# Nanobody mutations against a Nocardia AMP-binding protein

The surface covered by the nanobody consisted mainly of a hydrophobic helix face, the loop leading into it and a neighbouring strand, with further helices at the margins. It belonged to an AMP-binding protein from Nocardia, possibly represented here by a single domain. All structures and binding outcomes were computed, and none was tested experimentally.

Target sequence: ARVNRLARTLIARGVGPEDRVALALRRGVDLVVAMYAVARAGGAYVPVDPDQAAERTDYILRTAAPVLVLTDRATGFTSDIAPVLAVDGAEVAVTPPAPVTDADRL

Starting nanobody: QVQLQESGGGLVQPGGSLTLSCAASGYTSGIFLVGWFRQAPGKENEGVAAIDIGNGRATYADSVKGRFTISRDNAKDTVYLRMNSLKPEDTAIYYCASFVIDPRTFIAKPYWGQGTQVTVSS

Co-folded model of the target and the binder:
């Protein structure tokens, strides 16, 4: 359910093939789940260690040019470079967990 | 470039234990994160555990916390999932995945194993 809810949220935000989604999440199960969800939506994922210096994270984000940055409430990552969405926030929580199909993108 | 082979699955009684292995070969020096997923019939894939290859930090899904332990043997490029106090709801195919970041684009790519069956039944 977590993967499908997140993937459908990403699709609703316009994430698709050729788009990059940055993942400002500590390395762990939640990062793995987020990577799976971005792949289900059809996008590419760019992991960003939120504990690095801001100059390094800004460089990665400017270079990757993601359409969206995912974080969680515990990490609380912020950025001026792209919109930020918390994976455990209300928008994802209310999204139905139905399996994602190719038709969802047409 | 990375090949993964899971092993260690089998049939156990409730309360029993198993240890799964995920052996990596090929270009393993680029792996930064290894995770275990499981797929039970009629259910979505569930992320179970993950280990940060750089610092060894382990994380777990709430459903397995306190019962499962993920660890790594750096010398063998192998990650283990020790599963204790197994329950029938742990029955699933368990898959490992490794993740490699391209240092030029920062895009990550996953590599998946073929899976190993764990069955917990009386």
């Amino acid at each position: 359910a977590r993967v499908n809810r997140l993937a459908r949220t990403l699709i609703a935000r316009g994430v698709g093939p050729e788009d990059r989604v940055a993942l400002a999440l500590r390395r762990g199960v939640d990062l793995v789940v987020a990577m799976y969800a971005v792949a289900r939506a059809g996008g590419a994922y760019v992991p960003v260690d939120p504990d690095q210096a801001a100059e390094r994270t800004d460089y990665i984000l400017r270079t990757a040019a993601p359409v969206l940055v995912l974080t969680d409430r515990a990490t609380g990552f912020t950025s001026d470079i792209a919109p930020v969405l918390a994976v455990d926030g209300a928008e994802v929580a209310v999204t139905p967990p139905a399996p994602v199909t190719d038709a969802d993108r047409l | 470039q990375v090949q993964l082979q899971e092993s260690g699955g089998g049939l156990v009684q409730p309360g029993g234990s198993l240890t799964l292995s995920c052996a990596a070969s090929g270009y393993t020096s680029g792996i930064f994160l290894v995770g275990w997923f499981r797929q039970a019939p009629g259910k979505e894939n569930e992320g179970v555990a993950a280990i940060d290859i750089g610092n060894g930090r382990a994380t777990y899904a709430d459903s397995v916390k306190g019962r499962f332990t993920i660890s790594r043997d750096n010398a063998k490029d192998t990650v283990y999932l020790r599963m204790n106090s197994l329950k029938p709801e742990d029955t699933a195919i368990y898959y490992c995945a490794s993740f490699v970041i391209d240092p030029r684009t920062f895009i990550a790519k996953p590599y998946w194993g073929q899976g190993t069956q764990v069955t917990v039944s009386s």

Residues were numbered sequentially along each chain, not by an antibody scheme. Each variant was made from the running best, initially the starting nanobody, and compared with it.

## 1. L33Y and K109Y

The L33Y/K109Y mutant was predicted to bind less avidly than the running best. In CDR1, L33 had packed against target R27, L31 and V32, while K109 in CDR3 had only grazed target Y45. The variant could not be placed reliably, so neither tyrosine could be singled out, and both were discarded.

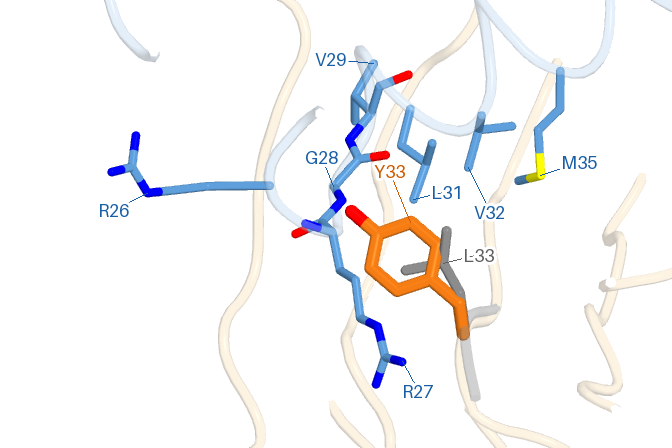
L33Y laid onto the earlier design's pose, with the old side chain gray, the new one orange and target residues, including R27, L31 and V32, blue. In every panel, a dashed line is a polar contact in that particular model; the description keeps to bonds found in a majority of the models.

## 2. D52P and R57M

All told, the D52P/R57M variant bound far more strongly in the model. In CDR2, proline gave up the salt bridge between D52 and target R27 but still packed against that arginine. Binder residue 57 remained peripheral, brushing R27 but no longer R26. New backbone hydrogen bonds linked binder F32 and I53 to R27, and binder E44 bonded to the backbone of target V3. Both mutations entered the running best, their separate contributions unresolved.

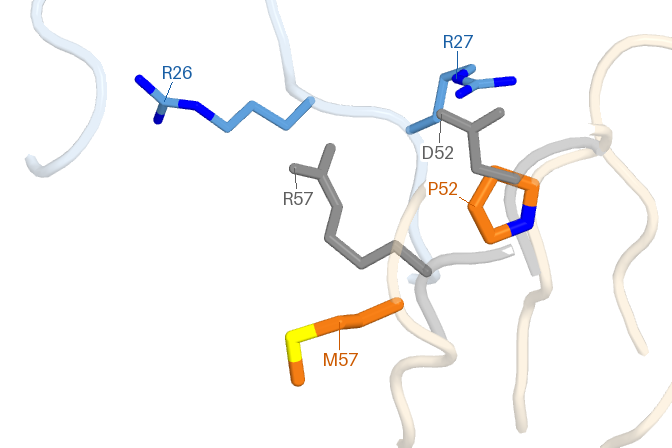
D52P and R57M beside target R26 and R27.

## 3. P52D

Following the reversion P52D, the binder was expected to bind much more weakly. Aspartate packed against target R27 without recovering the salt bridge, and the three newly gained hydrogen bonds disappeared. Because M57 remained, this comparison isolated a benefit of proline, whose ring may have held CDR2 in a favourable shape. P52 was retained.

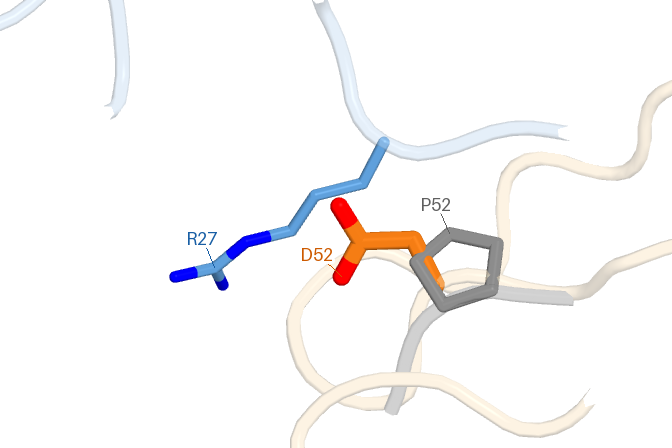
P52D beside target R27.

## 4. I107T

Against the running best, I107T likely lost on predicted binding by a wide margin. I107 in CDR3 had packed against target R20, and the threonine variant had no dependable pose. A smaller, polar side chain may have offered too little hydrophobic surface to the arginine's aliphatic stem. Isoleucine stayed.

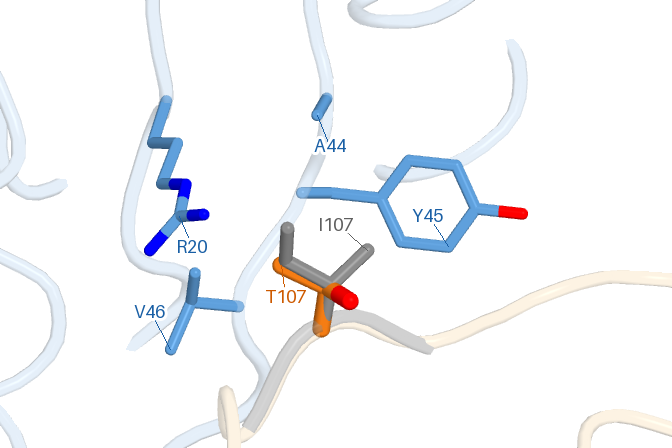
I107T near target R20, A44, Y45 and V46.

## 5. I107Y

After I107Y, the modelled binder held the target far more loosely than the running best. Again no trustworthy pose emerged to show what replaced the packing on target R20. Since a larger residue fared poorly too, the site appeared to need a particular size and shape. The tyrosine was rejected.

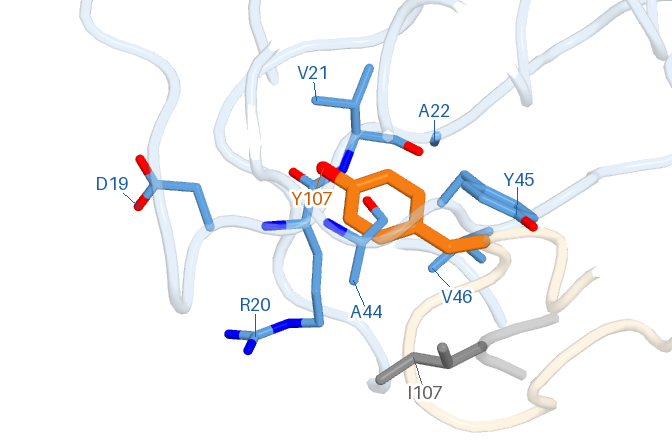
I107Y laid onto the earlier design's pose, near target R20, A44 and V46.

## 6. P52N and P110W

The P52N/P110W mutant was predicted to bind much less avidly. It removed two prolines, one in CDR2 against target R27 and one in CDR3 against target Y45, and its position on the target was uncertain. Greater loop flexibility or the bulk of tryptophan could have been responsible. Both prolines were kept.

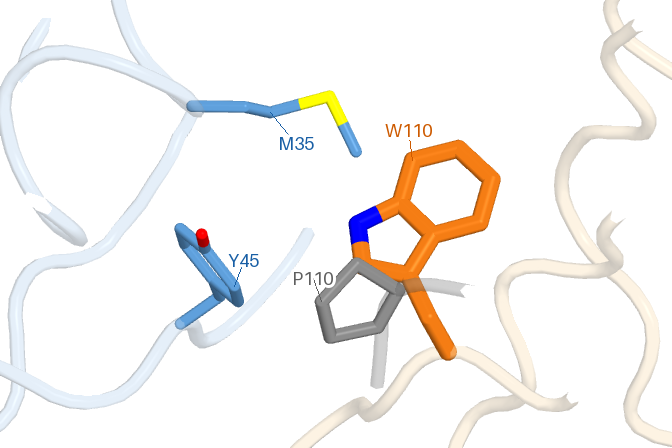
P110W near target M35 and Y45.

## 7. K109V

Overall, the K109V variant bound far more weakly in the prediction and was set aside. The lysine had scarcely reached target Y45, valine made no persistent contact, and binder I107 gained packing on target A44. These contacts did not explain the loss, although a β-branched residue might have altered the shape of CDR3.

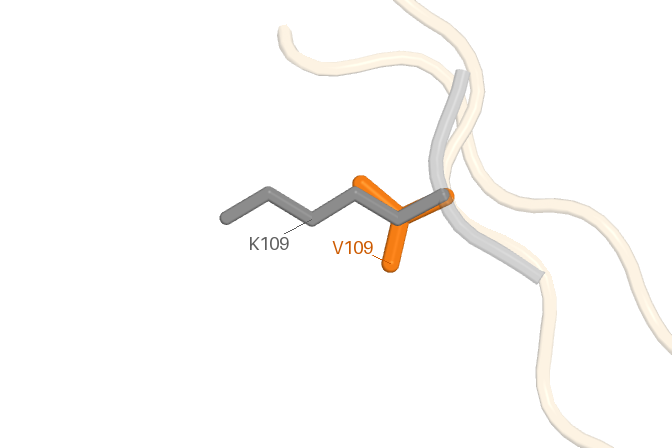
Close-up of K109V, with no target residue near enough to be drawn.

## 8. L33I and I107T

Following L33I and I107T, predicted binding was weaker. I33 kept the contact with target V32 but exchanged R27 and L31 for G28, while T107 still packed on target R20. Binder F32, F37 and A50 gained contacts along the helix, but E44 lost its bond to target V3. The setback was milder than with I107T alone, suggesting partial compensation by L33I. The pair was not adopted.

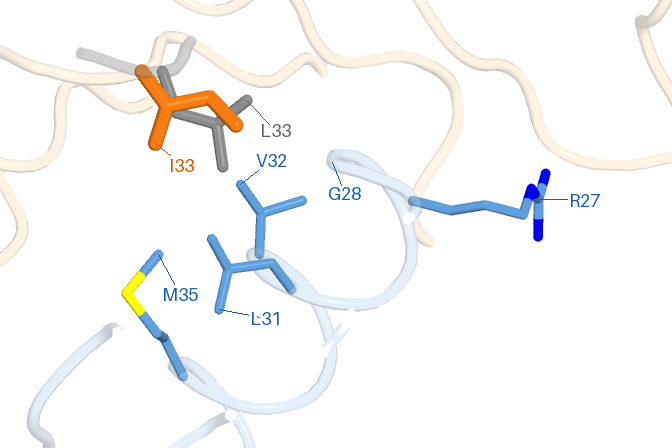
L33I near target R27, G28, L31 and V32.

## 9. I101L

Against the running best, I101L was a likely loser on computed binding, and by a large margin. Both isomers packed on target P47, but binder F32, P52 and I53 all lost interactions with target R27. Moving the side-chain branch in CDR3 may therefore have disturbed the seating of the other loops. I101 remained.

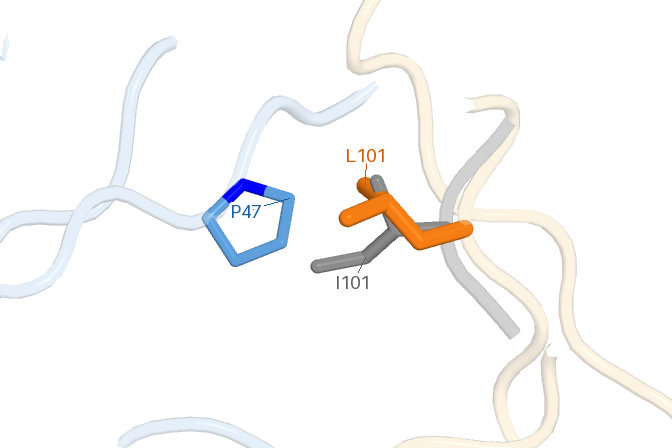
I101L beside target P47.

## 10. I101L and P110F

After I101L and P110F, the binder was expected to hold on far more loosely. The original CDR3 residues had rested on target P47 and Y45 respectively, and their replacements yielded no reliable complex. I101L was already costly alone, so the effect of phenylalanine could not be separated. Neither was carried forward.

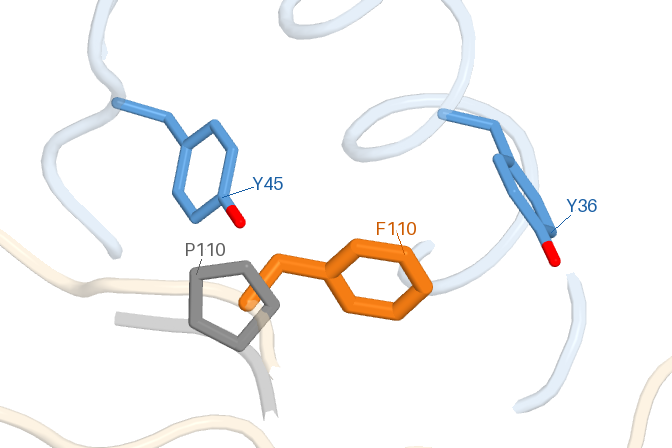
P110F near target Y36 and Y45.

## 11. T59H

The T59H mutant was predicted to bind far less avidly and was dropped. In CDR2, threonine had packed on target G28 and hydrogen-bonded to the backbone of V29, at the start of the helix. Histidine packed on R27 and G28 but lacked that bond, and binder F32 and L33 lost their hold on R27. The ring was probably a poor substitute for a short, well-placed hydroxyl.

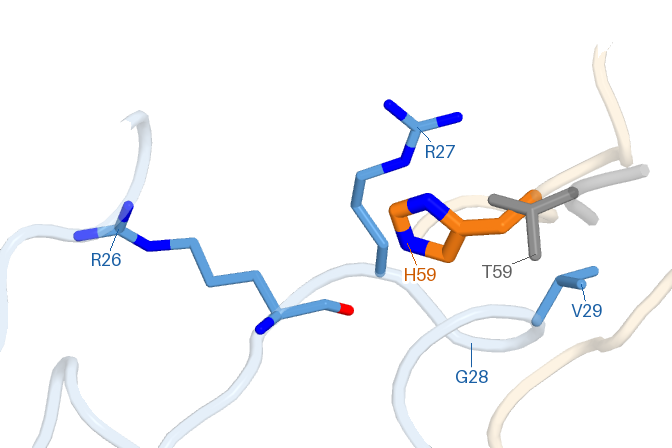
T59H near target R27, G28 and V29.

## 12. P110E

All told, the P110E variant bound much more weakly in the model. Glutamate preserved the packing on target Y45 and added two hydrogen bonds to it, one through the binder backbone, while binder F32 gained contact with target M35. The contacts thus gave no explanation. Losing proline's rigidity, or partly burying a charge, may have outweighed them. P110 stayed.

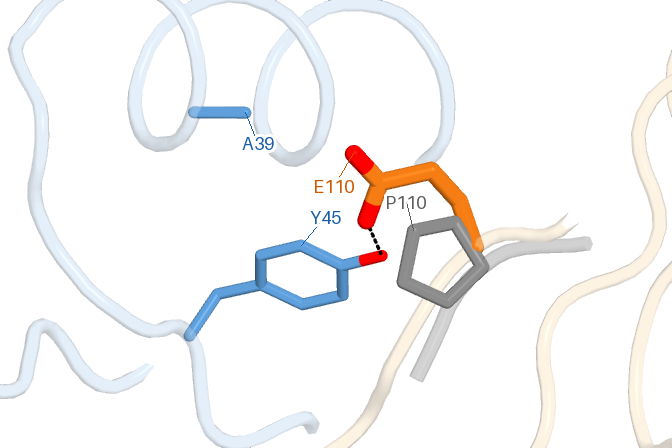
P110E near target A39 and Y45.

## 13. A50V

Following A50V, the binder was expected to bind more weakly. Valine in CDR2 touched target G28 and V29, as alanine had, and binder E44 gained a salt bridge with target R40. However, binder L33 lost packing on target R27 and L31, and F32 lost its hydrogen bond to R27. The extra bulk may have displaced CDR1, and alanine was retained.

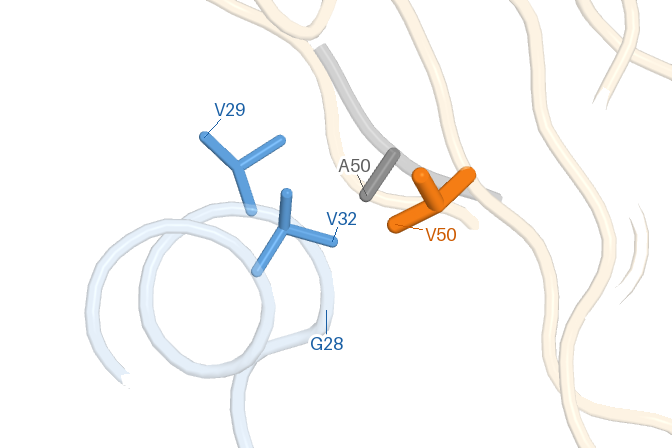
A50V near target G28, V29 and V32.

## 14. I53S and I107V

Against the running best, I53S with I107V likely lost heavily on predicted binding. S53 in CDR2 kept the backbone bond to target R27, and V107 still packed on target R20. Elsewhere, binder L33 lost contact with target V32, and E44 lost interactions with target V3 and N4. Both mutations reduced hydrophobic bulk, but neither could be blamed alone, and both were abandoned.

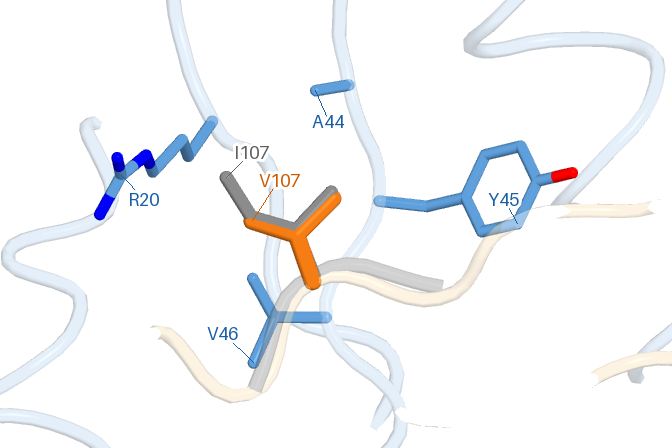
I107V near target R20, A44, Y45 and V46.

## 15. F99W

After F99W, the modelled binder held the target more tightly than the running best. Tryptophan in CDR3 preserved the packing on target V32 and M35 and also reached Y45, both packing against it and forming a hydrogen bond. The larger indole, with its NH donor, apparently suited this junction of helix and strand. Binder T59 and I107 gained packing on target V29 and A44 respectively, although binder F32, I53 and N55 lost backbone bonds to R27. The variant became the running best.

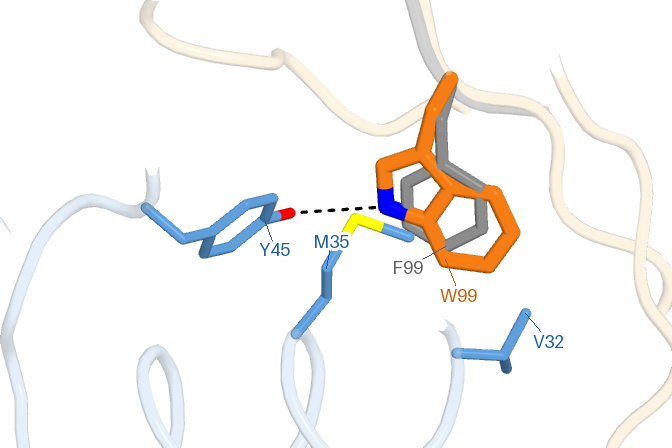
F99W near target V32, M35 and Y45.

## 16. L33I

The L33I mutant, now made alongside W99 and I107, was predicted to bind more avidly. Isoleucine kept target R27 and V32 and traded L31 for G28. Binder F32 took up L31 and M35, and A50 reached V32, while binder N45 lost its hydrogen bond to target Y36. The changed branching seemed to let neighbouring residues settle more closely on the helix. The mutation was kept.

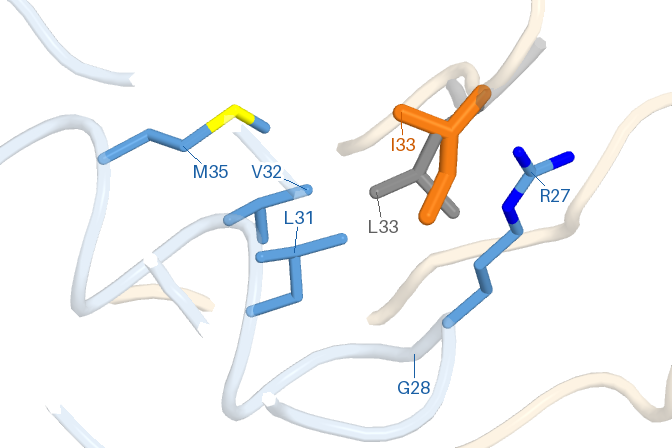
L33I near target R27, G28, L31, V32 and M35.

## The resulting design and the target's preferences

The best design overall carried L33I, D52P, R57M and F99W. Its interface was modelled with confidence, and its predicted binding far exceeded that of the starting nanobody.

Final nanobody: QVQLQESGGGLVQPGGSLTLSCAASGYTSGIFIVGWFRQAPGKENEGVAAIPIGNGMATYADSVKGRFTISRDNAKDTVYLRMNSLKPEDTAIYYCASWVIDPRTFIAKPYWGQGTQVTVSS

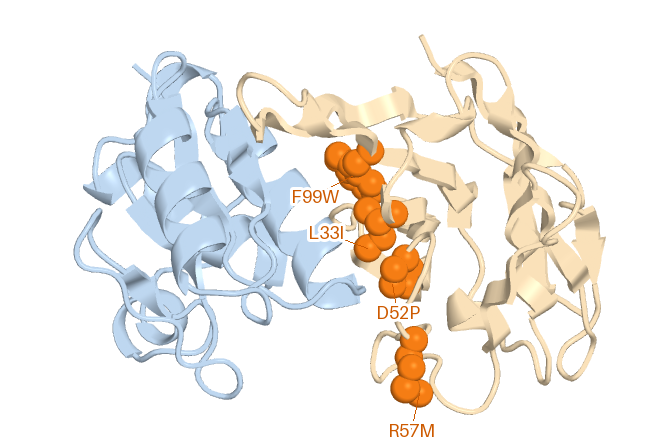
The final complex, with the target pale blue, the binder pale orange and side chains that differ from the start as orange spheres.

The predictions favoured closely fitted hydrophobic cover for the target helix, supplied by binder F32, I33, a small A50 and a tryptophan at 99 that also bonded to target Y45. Beside target R27 they preferred proline to aspartate at 52, and at the start of the helix they preferred the hydroxyl of binder T59 to histidine. Along the target strands they favoured isoleucine at 101 and 107, with A108 pairing its backbone with target Y45. Binder F37, N45 and W112 covered target Y36, E44 hydrogen-bonded to the target's N-terminus, and F106 packed on target Y59, I60 and T63, although these positions were never varied.

The predictions argued against added bulk at 50, a change of size or branching at 101 or 107, and replacement of K109 or P110, even though neither was a principal contact in the final complex. Extra hydrogen bonds or salt bridges did not by themselves ensure better predicted binding, which appeared to depend more on packing and loop shape.